# Mutating a minibinder against a DNA polymerase beta-like domain

The target, a DNA polymerase beta-like N-terminal domain-containing protein from an Acidobacteriota bacterium: MDNQSLARVLQDIADVLEIKGESFFRIRSYRLSAESVGSHGEDVAEMIRRGDDLGSITGVGGGIAAKLRELVETGRCEYHEELLSEIPRSLLDLLQLPGLGPKGVSLVFRKLGVRSAEDLEAAIADGRFRTLPGMKEKKEARIRQGLEARRAASKRSATS

The starting binder, 73 residues long: GTRFRFPGEPDLEFDFDLTSPAERARAAALIRRLVRDDDPAADAEFRRSFPGLSDRDLLGLGMYYFYYLFFHR

Computed backbone of the complex, before any changes:
Amino acid sequence: MDNQSLARVLQDIADVLEIKGESFFRIRSYRLSAESVGSHGEDVAEMIRRGDDLGSITGVGGGIAAKLRELVETGRCEYHEELLSEIPRSLLDLLQLPGLGPKGVSLVFRKLGVRSAEDLEAAIADGRFRTLPGMKEKKEARIRQGLEARRAASKRSATS
Amino acid sequence: GTRFRFPGEPDLEFDFDLTSPAERARAAALIRRLVRDDDPAADAEFRRSFPGLSDRDLLGLGMYYFYYLFFHR
Repeated sequence: MDNQSLARVLQDIADVLEIKGESFFRIRSYRLSAESVGSHGEDVAEMIRRGDDLGSITGVGGGIAAKLRELVETGRCEYHEELLSEIPRSLLDLLQLPGLGPKGVSLVFRKLGVRSAEDLEAAIADGRFRTLPGMKEKKEARIRQGLEARRAASKRSATS
Repeated sequence: GTRFRFPGEPDLEFDFDLTSPAERARAAALIRRLVRDDDPAADAEFRRSFPGLSDRDLLGLGMYYFYYLFFHR
């Protein structure tokens, strides 16, 4: 696995933790370690195979180092998979929408049971989205436009 | 009292006079568990261990030890 692939797994973990409302410090640690791993000048997978100390990589403590070792050695991270079983990638994809950050995604998930773009479209259409704090008509329209743009882009990718 | 200000967080600071040395040692251990050991159980324990601190002061305390673990020299 290259450094960008390792960083993507750490970023996924940070995203799920933020949606779940987990500790600020754990979220910040995962985001910092993801940035540091992704920009590290040396191949982190090769460092791991050599048995190098990963503590020199900013944000990488013993717990995150163990996850990076697991990823390189097995190609998988059990913690990452457990988190994605709870917070599916289809929900994480909503983080790309304009006007709907991690707190907004957390709200629609926890309050409305939204797990996908289709679920969010339904909640907008039946008026449930507007019941949430800070979700006024103007913001709803902006998010609806973003959903249409995503749907159009997704259809082009599926046909190519 | 000593105050610590965080790079990139201009509205956040921590005043050391808000806690005793024993409380700070406990905070350091809990933040280490949260961050270095990646232990989610330490989060709830950290938040309940300092009931006399406001949410802002608790964040400052935790951020001080987070900064110390990764940026302090």

The site had two neighboring parts. One ran from the target's loop residue S23 into a helix bearing F24, F25, R26, R28, S29, Y30 and L32. The other was the glycine-rich loop from T58 to G61, leading into helical G62, G63 and K67.

At the start, binder helices 1, 2 and 3 gathered hydrophobic side chains around target F25. Binder E9 formed a salt bridge with target R28, and binder D38 paired with target R26 and K67.

Every structure and binding effect here was predicted by computer, and none was measured. Each step applied a mutation to the running best, initially the starting design.

## Step 1: F70->M

With F70->M introduced into the binder, predicted binding stayed about the same. On helix 3, the phenylalanine had rested against target G59. The flexible methionine kept that contact and also reached target L32, suggesting that this spot did not require a ring. The running best kept F70.

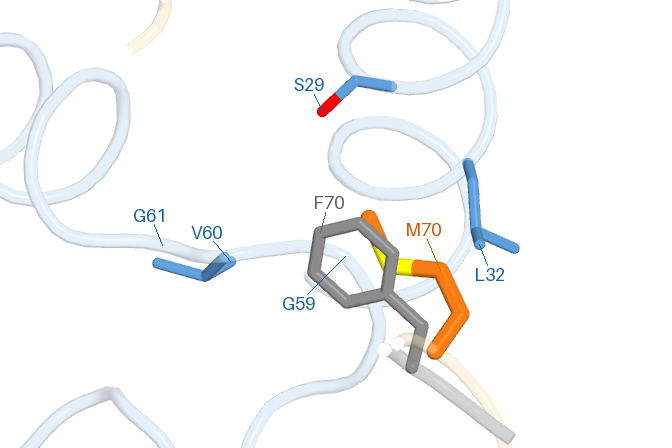
F70->M near target L32 and G59, with the old side chain gray, the new one orange and target residues blue. Here and below, any dashes link polar atoms that lie close in one sampled model; the text goes by what most predictions agree on, which may be fewer bonds.

## Step 2: M63->K

My read on M63->K was a probable loss in predicted affinity. The helix 3 methionine had lain against target F24, F25 and R28, whereas the lysine variant had no reliable pose. A positive charge was likely unwelcome between aromatic rings and beside an arginine. M63 stayed.

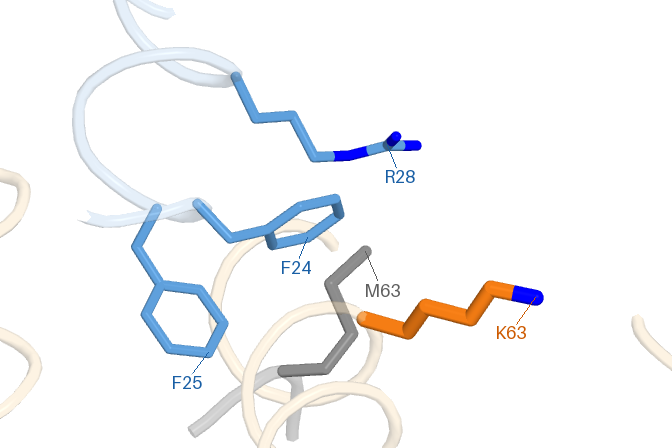
M63->K laid onto the earlier design's pose, with target F24, F25 and R28.

## Step 3: D43->L

Relative to the running best, D43->L was predicted to strongly disfavor complex formation. The helix 2 aspartate had touched target S23 and hydrogen-bonded to it. With leucine, the binder could not be placed with confidence, perhaps because a nonpolar side chain made a poor neighbor for the serine hydroxyl. The mutation was dropped.

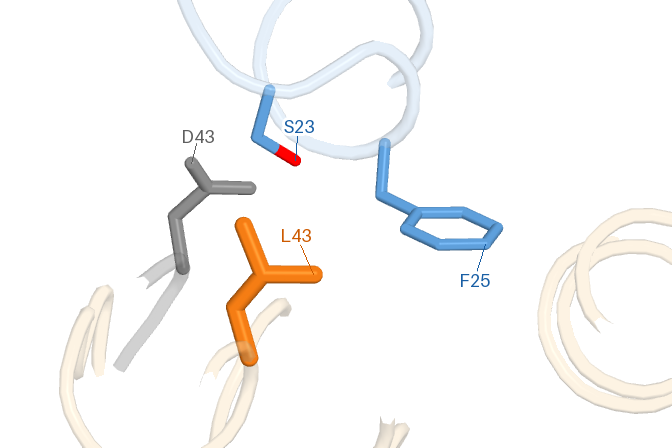
D43->L with target S23 and F25.

## Step 4: H72->A

H72->A: no real change in predicted binding. Neither histidine nor alanine at this loop position made lasting contact with the target, which probably explains the tolerance. Neighboring binder F71 lost its contact with target T58 at no apparent cost. H72 was retained.

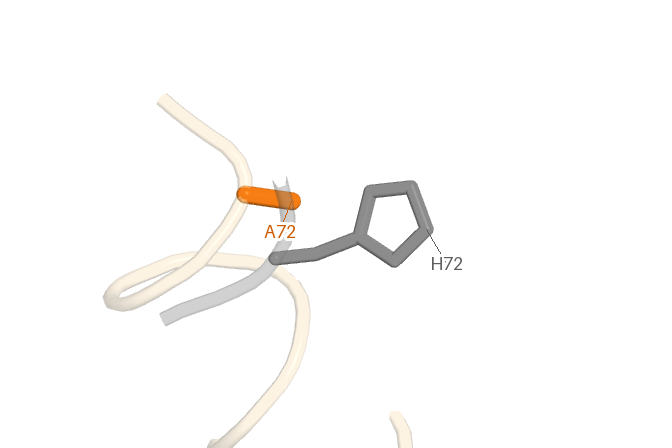
H72->A, with no target residue close enough to be drawn.

## Step 5: D43->F

The D43->F change hurt predicted binding. Like leucine, phenylalanine could not reproduce the aspartate's polar interaction with target S23, and the pose was again uncertain. The penalty was smaller despite the larger side chain, so bulk alone seemed an unlikely cause. D43 remained in place.

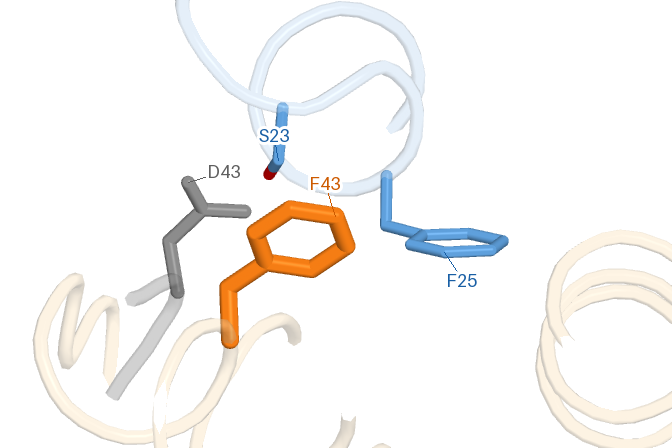
D43->F alongside target S23 and F25.

## Step 6: D43->N

Predicted binding strength for the D43->N variant was level with the running best. Asparagine, a neutral near twin of aspartate, preserved both the packing and the hydrogen bond with target S23, which binder L34 now touched too. Polarity therefore seemed to matter more here than charge. The running best was unchanged.

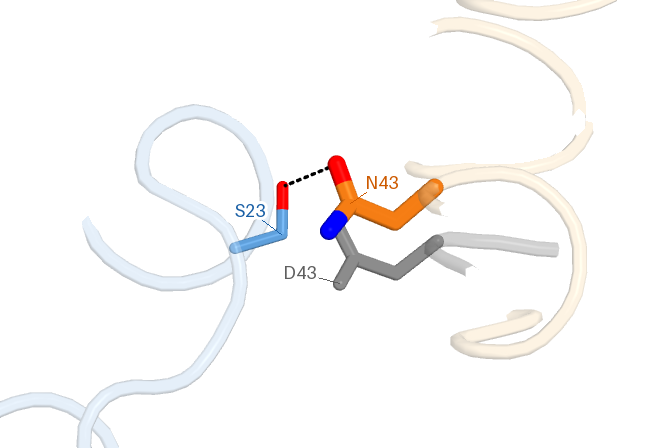
D43->N beside target S23.

## Step 7: G62->T

When G62->T was introduced into the binder, predicted binding weakened sharply. This binder glycine, on helix 3, had only grazed target F25, and the threonine variant gave no trustworthy pose. Glycine may have been leaving room for the target's ring, although a branched side chain could also have disturbed the binder's own helix packing. The glycine stayed.

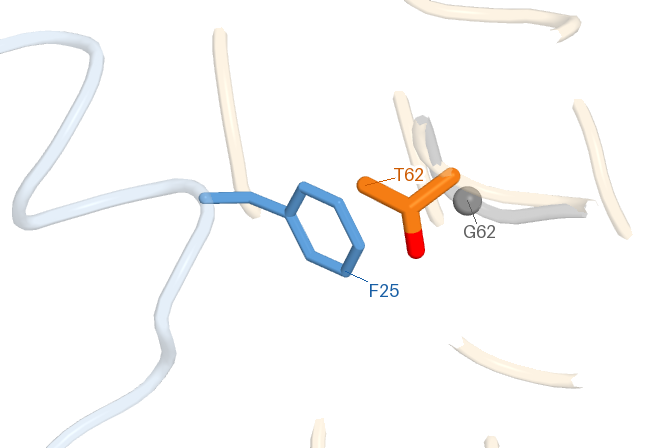
Binder G62->T laid onto the earlier design's pose, with target F25.

## Step 8: F71->I

I read F71->I as probably making no real difference to predicted affinity. At the end of helix 3, phenylalanine had leaned on target L32 and T58, while the shorter isoleucine made no persistent contact. That packing apparently contributed little. F71 was kept.

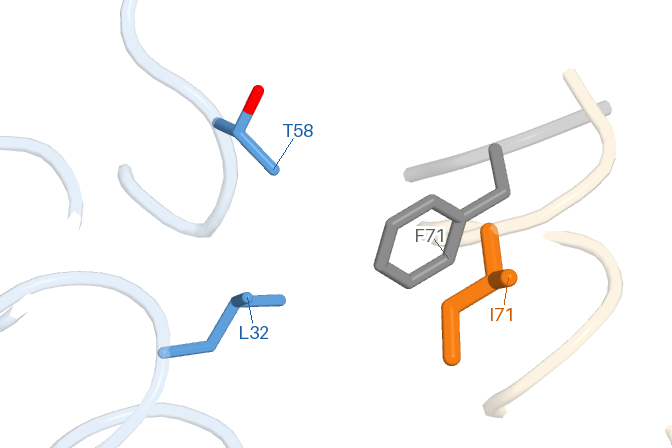
F71->I with target L32 and T58.

## Step 9: D37->Y

Compared with the running best, D37->Y seemed to leave modelled complex formation unaffected. Both side chains at this helix 1 position merely brushed target G63, so the ring found little new surface. Elsewhere, binder Y67 gained a hydrogen bond to target R28, while binder M63 lost contact with that arginine. The mutation was not carried forward.

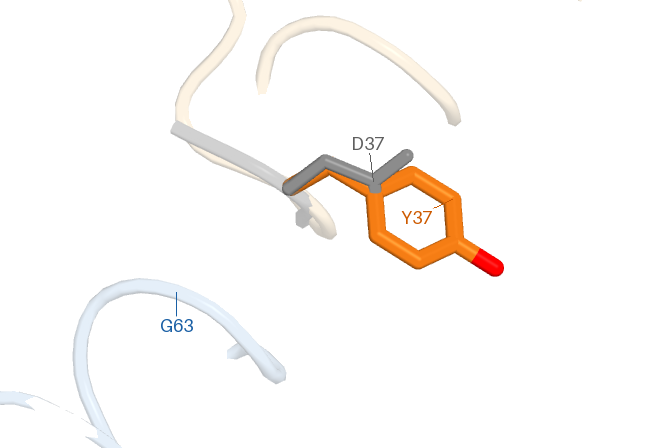
D37->Y near target G63.

## Step 10: R36->Y

R36->Y: a much better binder, by prediction. On helix 1, the arginine had engaged the target through backbone-to-backbone hydrogen bonds with G62 and G63. Tyrosine kept these and added packing against target G61 and G62, while binder V35 gained contact with target S29.

Glycines leave the backbone exposed, offering a surface that a flat ring can cover, and this plausibly explains the gain. The variant became the running best.

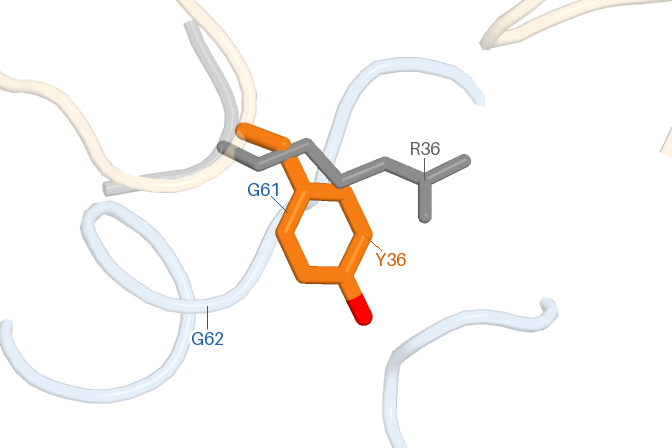
R36->Y with target G61 and G62.

## Step 11: L34->M

The L34->M change set back predicted binding. In the running best, this helix 1 leucine touched target S23, F25 and R26. Methionine kept F25 and R26 but lost S23. Its unbranched, more flexible chain may have filled the space less snugly. L34 stayed.

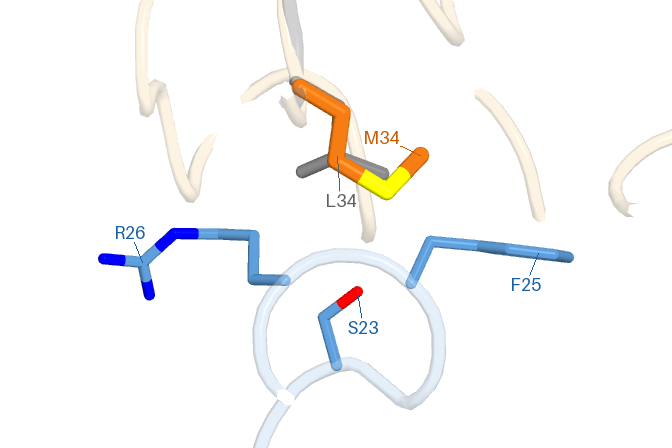
L34->M with target S23, F25 and R26.

## Step 12: Y36->H

Computed binding strength for the Y36->H variant matched that of the running best. Histidine retained the backbone hydrogen bonds and the packing on target G61, and traded packing on target G62 for a hydrogen bond to its backbone. This supported the idea that a flat ring suited the position. Y36 was carried on.

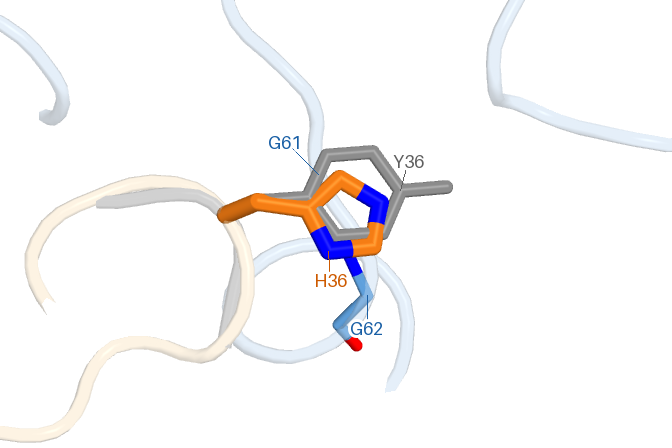
Y36->H beside target G61 and G62.

## Step 13: I31->L

Introducing I31->L left predicted binding about where it had been. Both isomers reached from helix 1 to target F25, so this contact appeared to accept hydrophobic side chains with different branching. The running best kept I31.

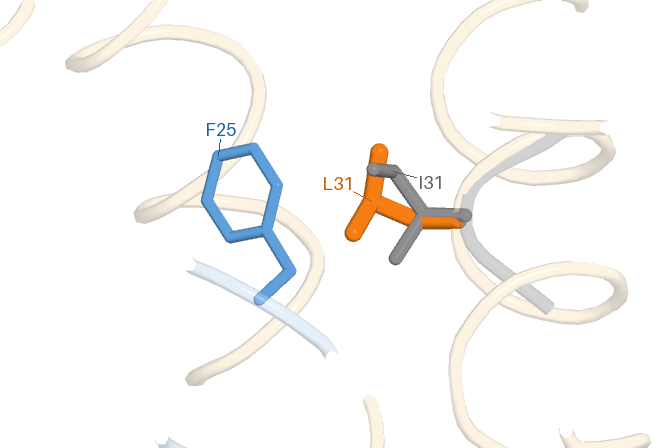
I31->L next to target F25.

## Step 14: L59->F

For L59->F, my read was probably no real difference in predicted affinity. Like leucine, phenylalanine on helix 3 nestled against target F24 and F25. Binder F46 lost its contact with target F25, so the larger ring may simply have redistributed the packing. L59 remained.

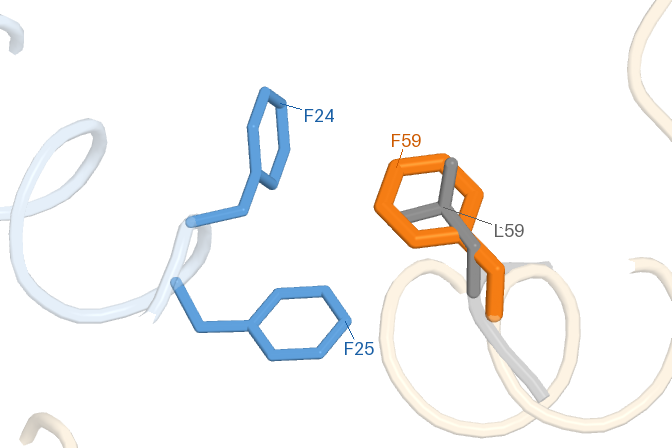
L59->F with target F24 and F25.

## Step 15: D43->E

Relative to the running best, D43->E appeared to favor complex formation in the prediction. Glutamate still touched target S23 but lacked the aspartate's hydrogen bond. Binder L12 gained contact with target F24, and binder Y36 lost its packing on target G62.

The hydrogen bond was evidently dispensable, though polar side chains had consistently fared better here than hydrophobic ones. The longer glutamate may have let the binder settle differently, but the contacts did not clearly explain the gain. This variant became the running best.

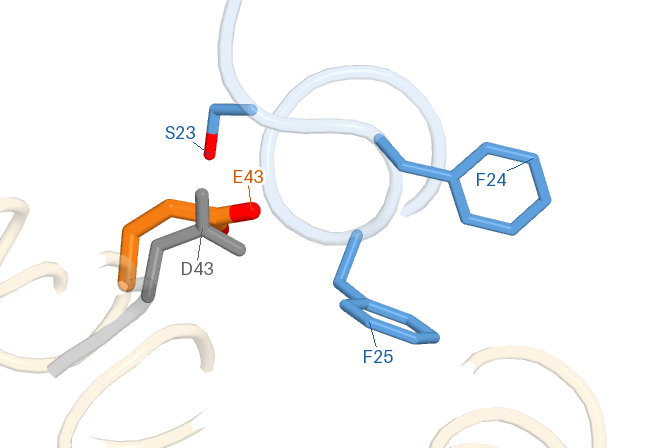
D43->E with target S23, F24 and F25.

## Step 16: F66->I

F66->I: a far worse binder, as modelled. The helix 3 phenylalanine had spanned target R28, S29 and L32, whereas isoleucine touched only F25. Binder I31 and V35 both lost target F25, and V35 also lost S29.

Binder E43 gained packing on target F25 and hydrogen bonds to the backbone of F24 and F25, but these did not compensate. The broad ring probably helped seat the whole hydrophobic face. F66 was kept.

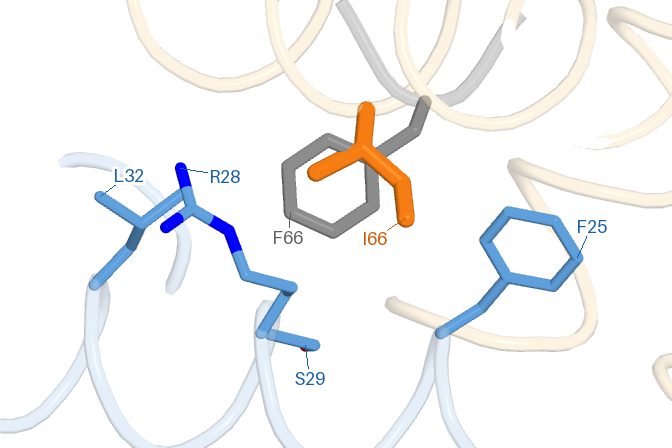
F66->I with target F25, R28, S29 and L32.

## Step 17: L34->F

The L34->F change badly hurt predicted binding. Leucine had fitted against target F25 and R26, but with phenylalanine no dependable pose emerged. Together with the methionine result, this suggested a space that selected for shape, with hydrophobicity alone being insufficient. L34 was retained.

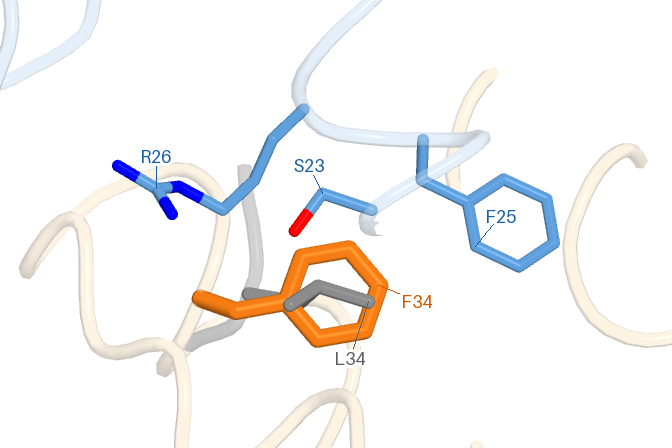
L34->F near target S23, F25 and R26.

## Step 18: L12->V

Predicted binding strength for the L12->V variant was lower than for the running best. From its loop, leucine had reached target F24, and the shorter valine made no stable contact. Binder E43 gained a hydrogen bond to target S23 and binder F66 touched target F25, but losing the reach to F24 probably outweighed both. L12 stayed.

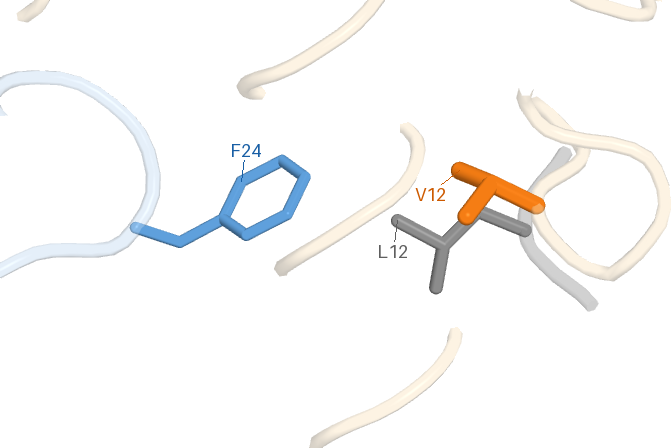
L12->V beside target F24.

## The final design

The best design overall carried R36->Y and D43->E. It had a confidently modelled interface and was predicted to bind far better than the starting design.

Its sequence: GTRFRFPGEPDLEFDFDLTSPAERARAAALIRRLVYDDDPAAEAEFRRSFPGLSDRDLLGLGMYYFYYLFFHR

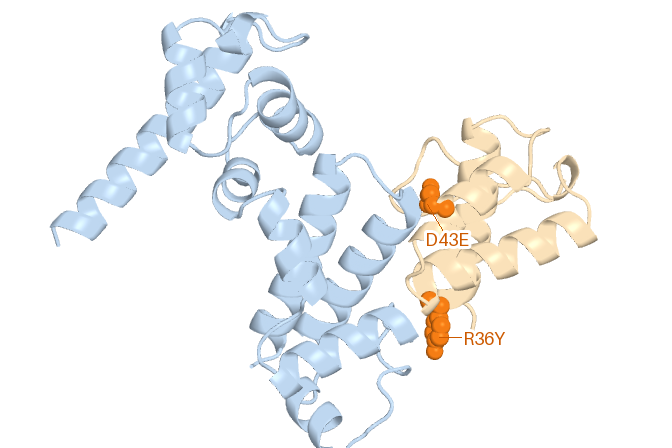
The whole final complex, with the target pale blue, the binder pale orange and side chains that differ from the start as orange spheres.

## What this target wants from a binder

The predictions favored a hydrophobic cradle around target F24 and F25, formed by binder L12, I31, L34, V35, F46, L59 and M63. Positions 31 and 59 accepted the hydrophobic alternatives tried, while 12, 34 and 63 preferred their original residues. Binder G62 was best left small, and the ring of F66 was favored across target R28, S29 and L32.

Against target G61 to G63, the predictions favored tyrosine or histidine at binder position 36, along with backbone hydrogen bonds. Beside target S23, they favored a polar residue at binder position 43, with glutamate the best tried. The salt bridges from binder E9 and D38 persisted, though their importance was never tested. Binder positions 37, 70, 71 and 72 tolerated the substitutions made.

The changes to avoid in the binder, by these predictions, were a positive charge at 63, hydrophobic residues at 43, threonine at 62, methionine or phenylalanine at 34, and shorter side chains at 12 or 66.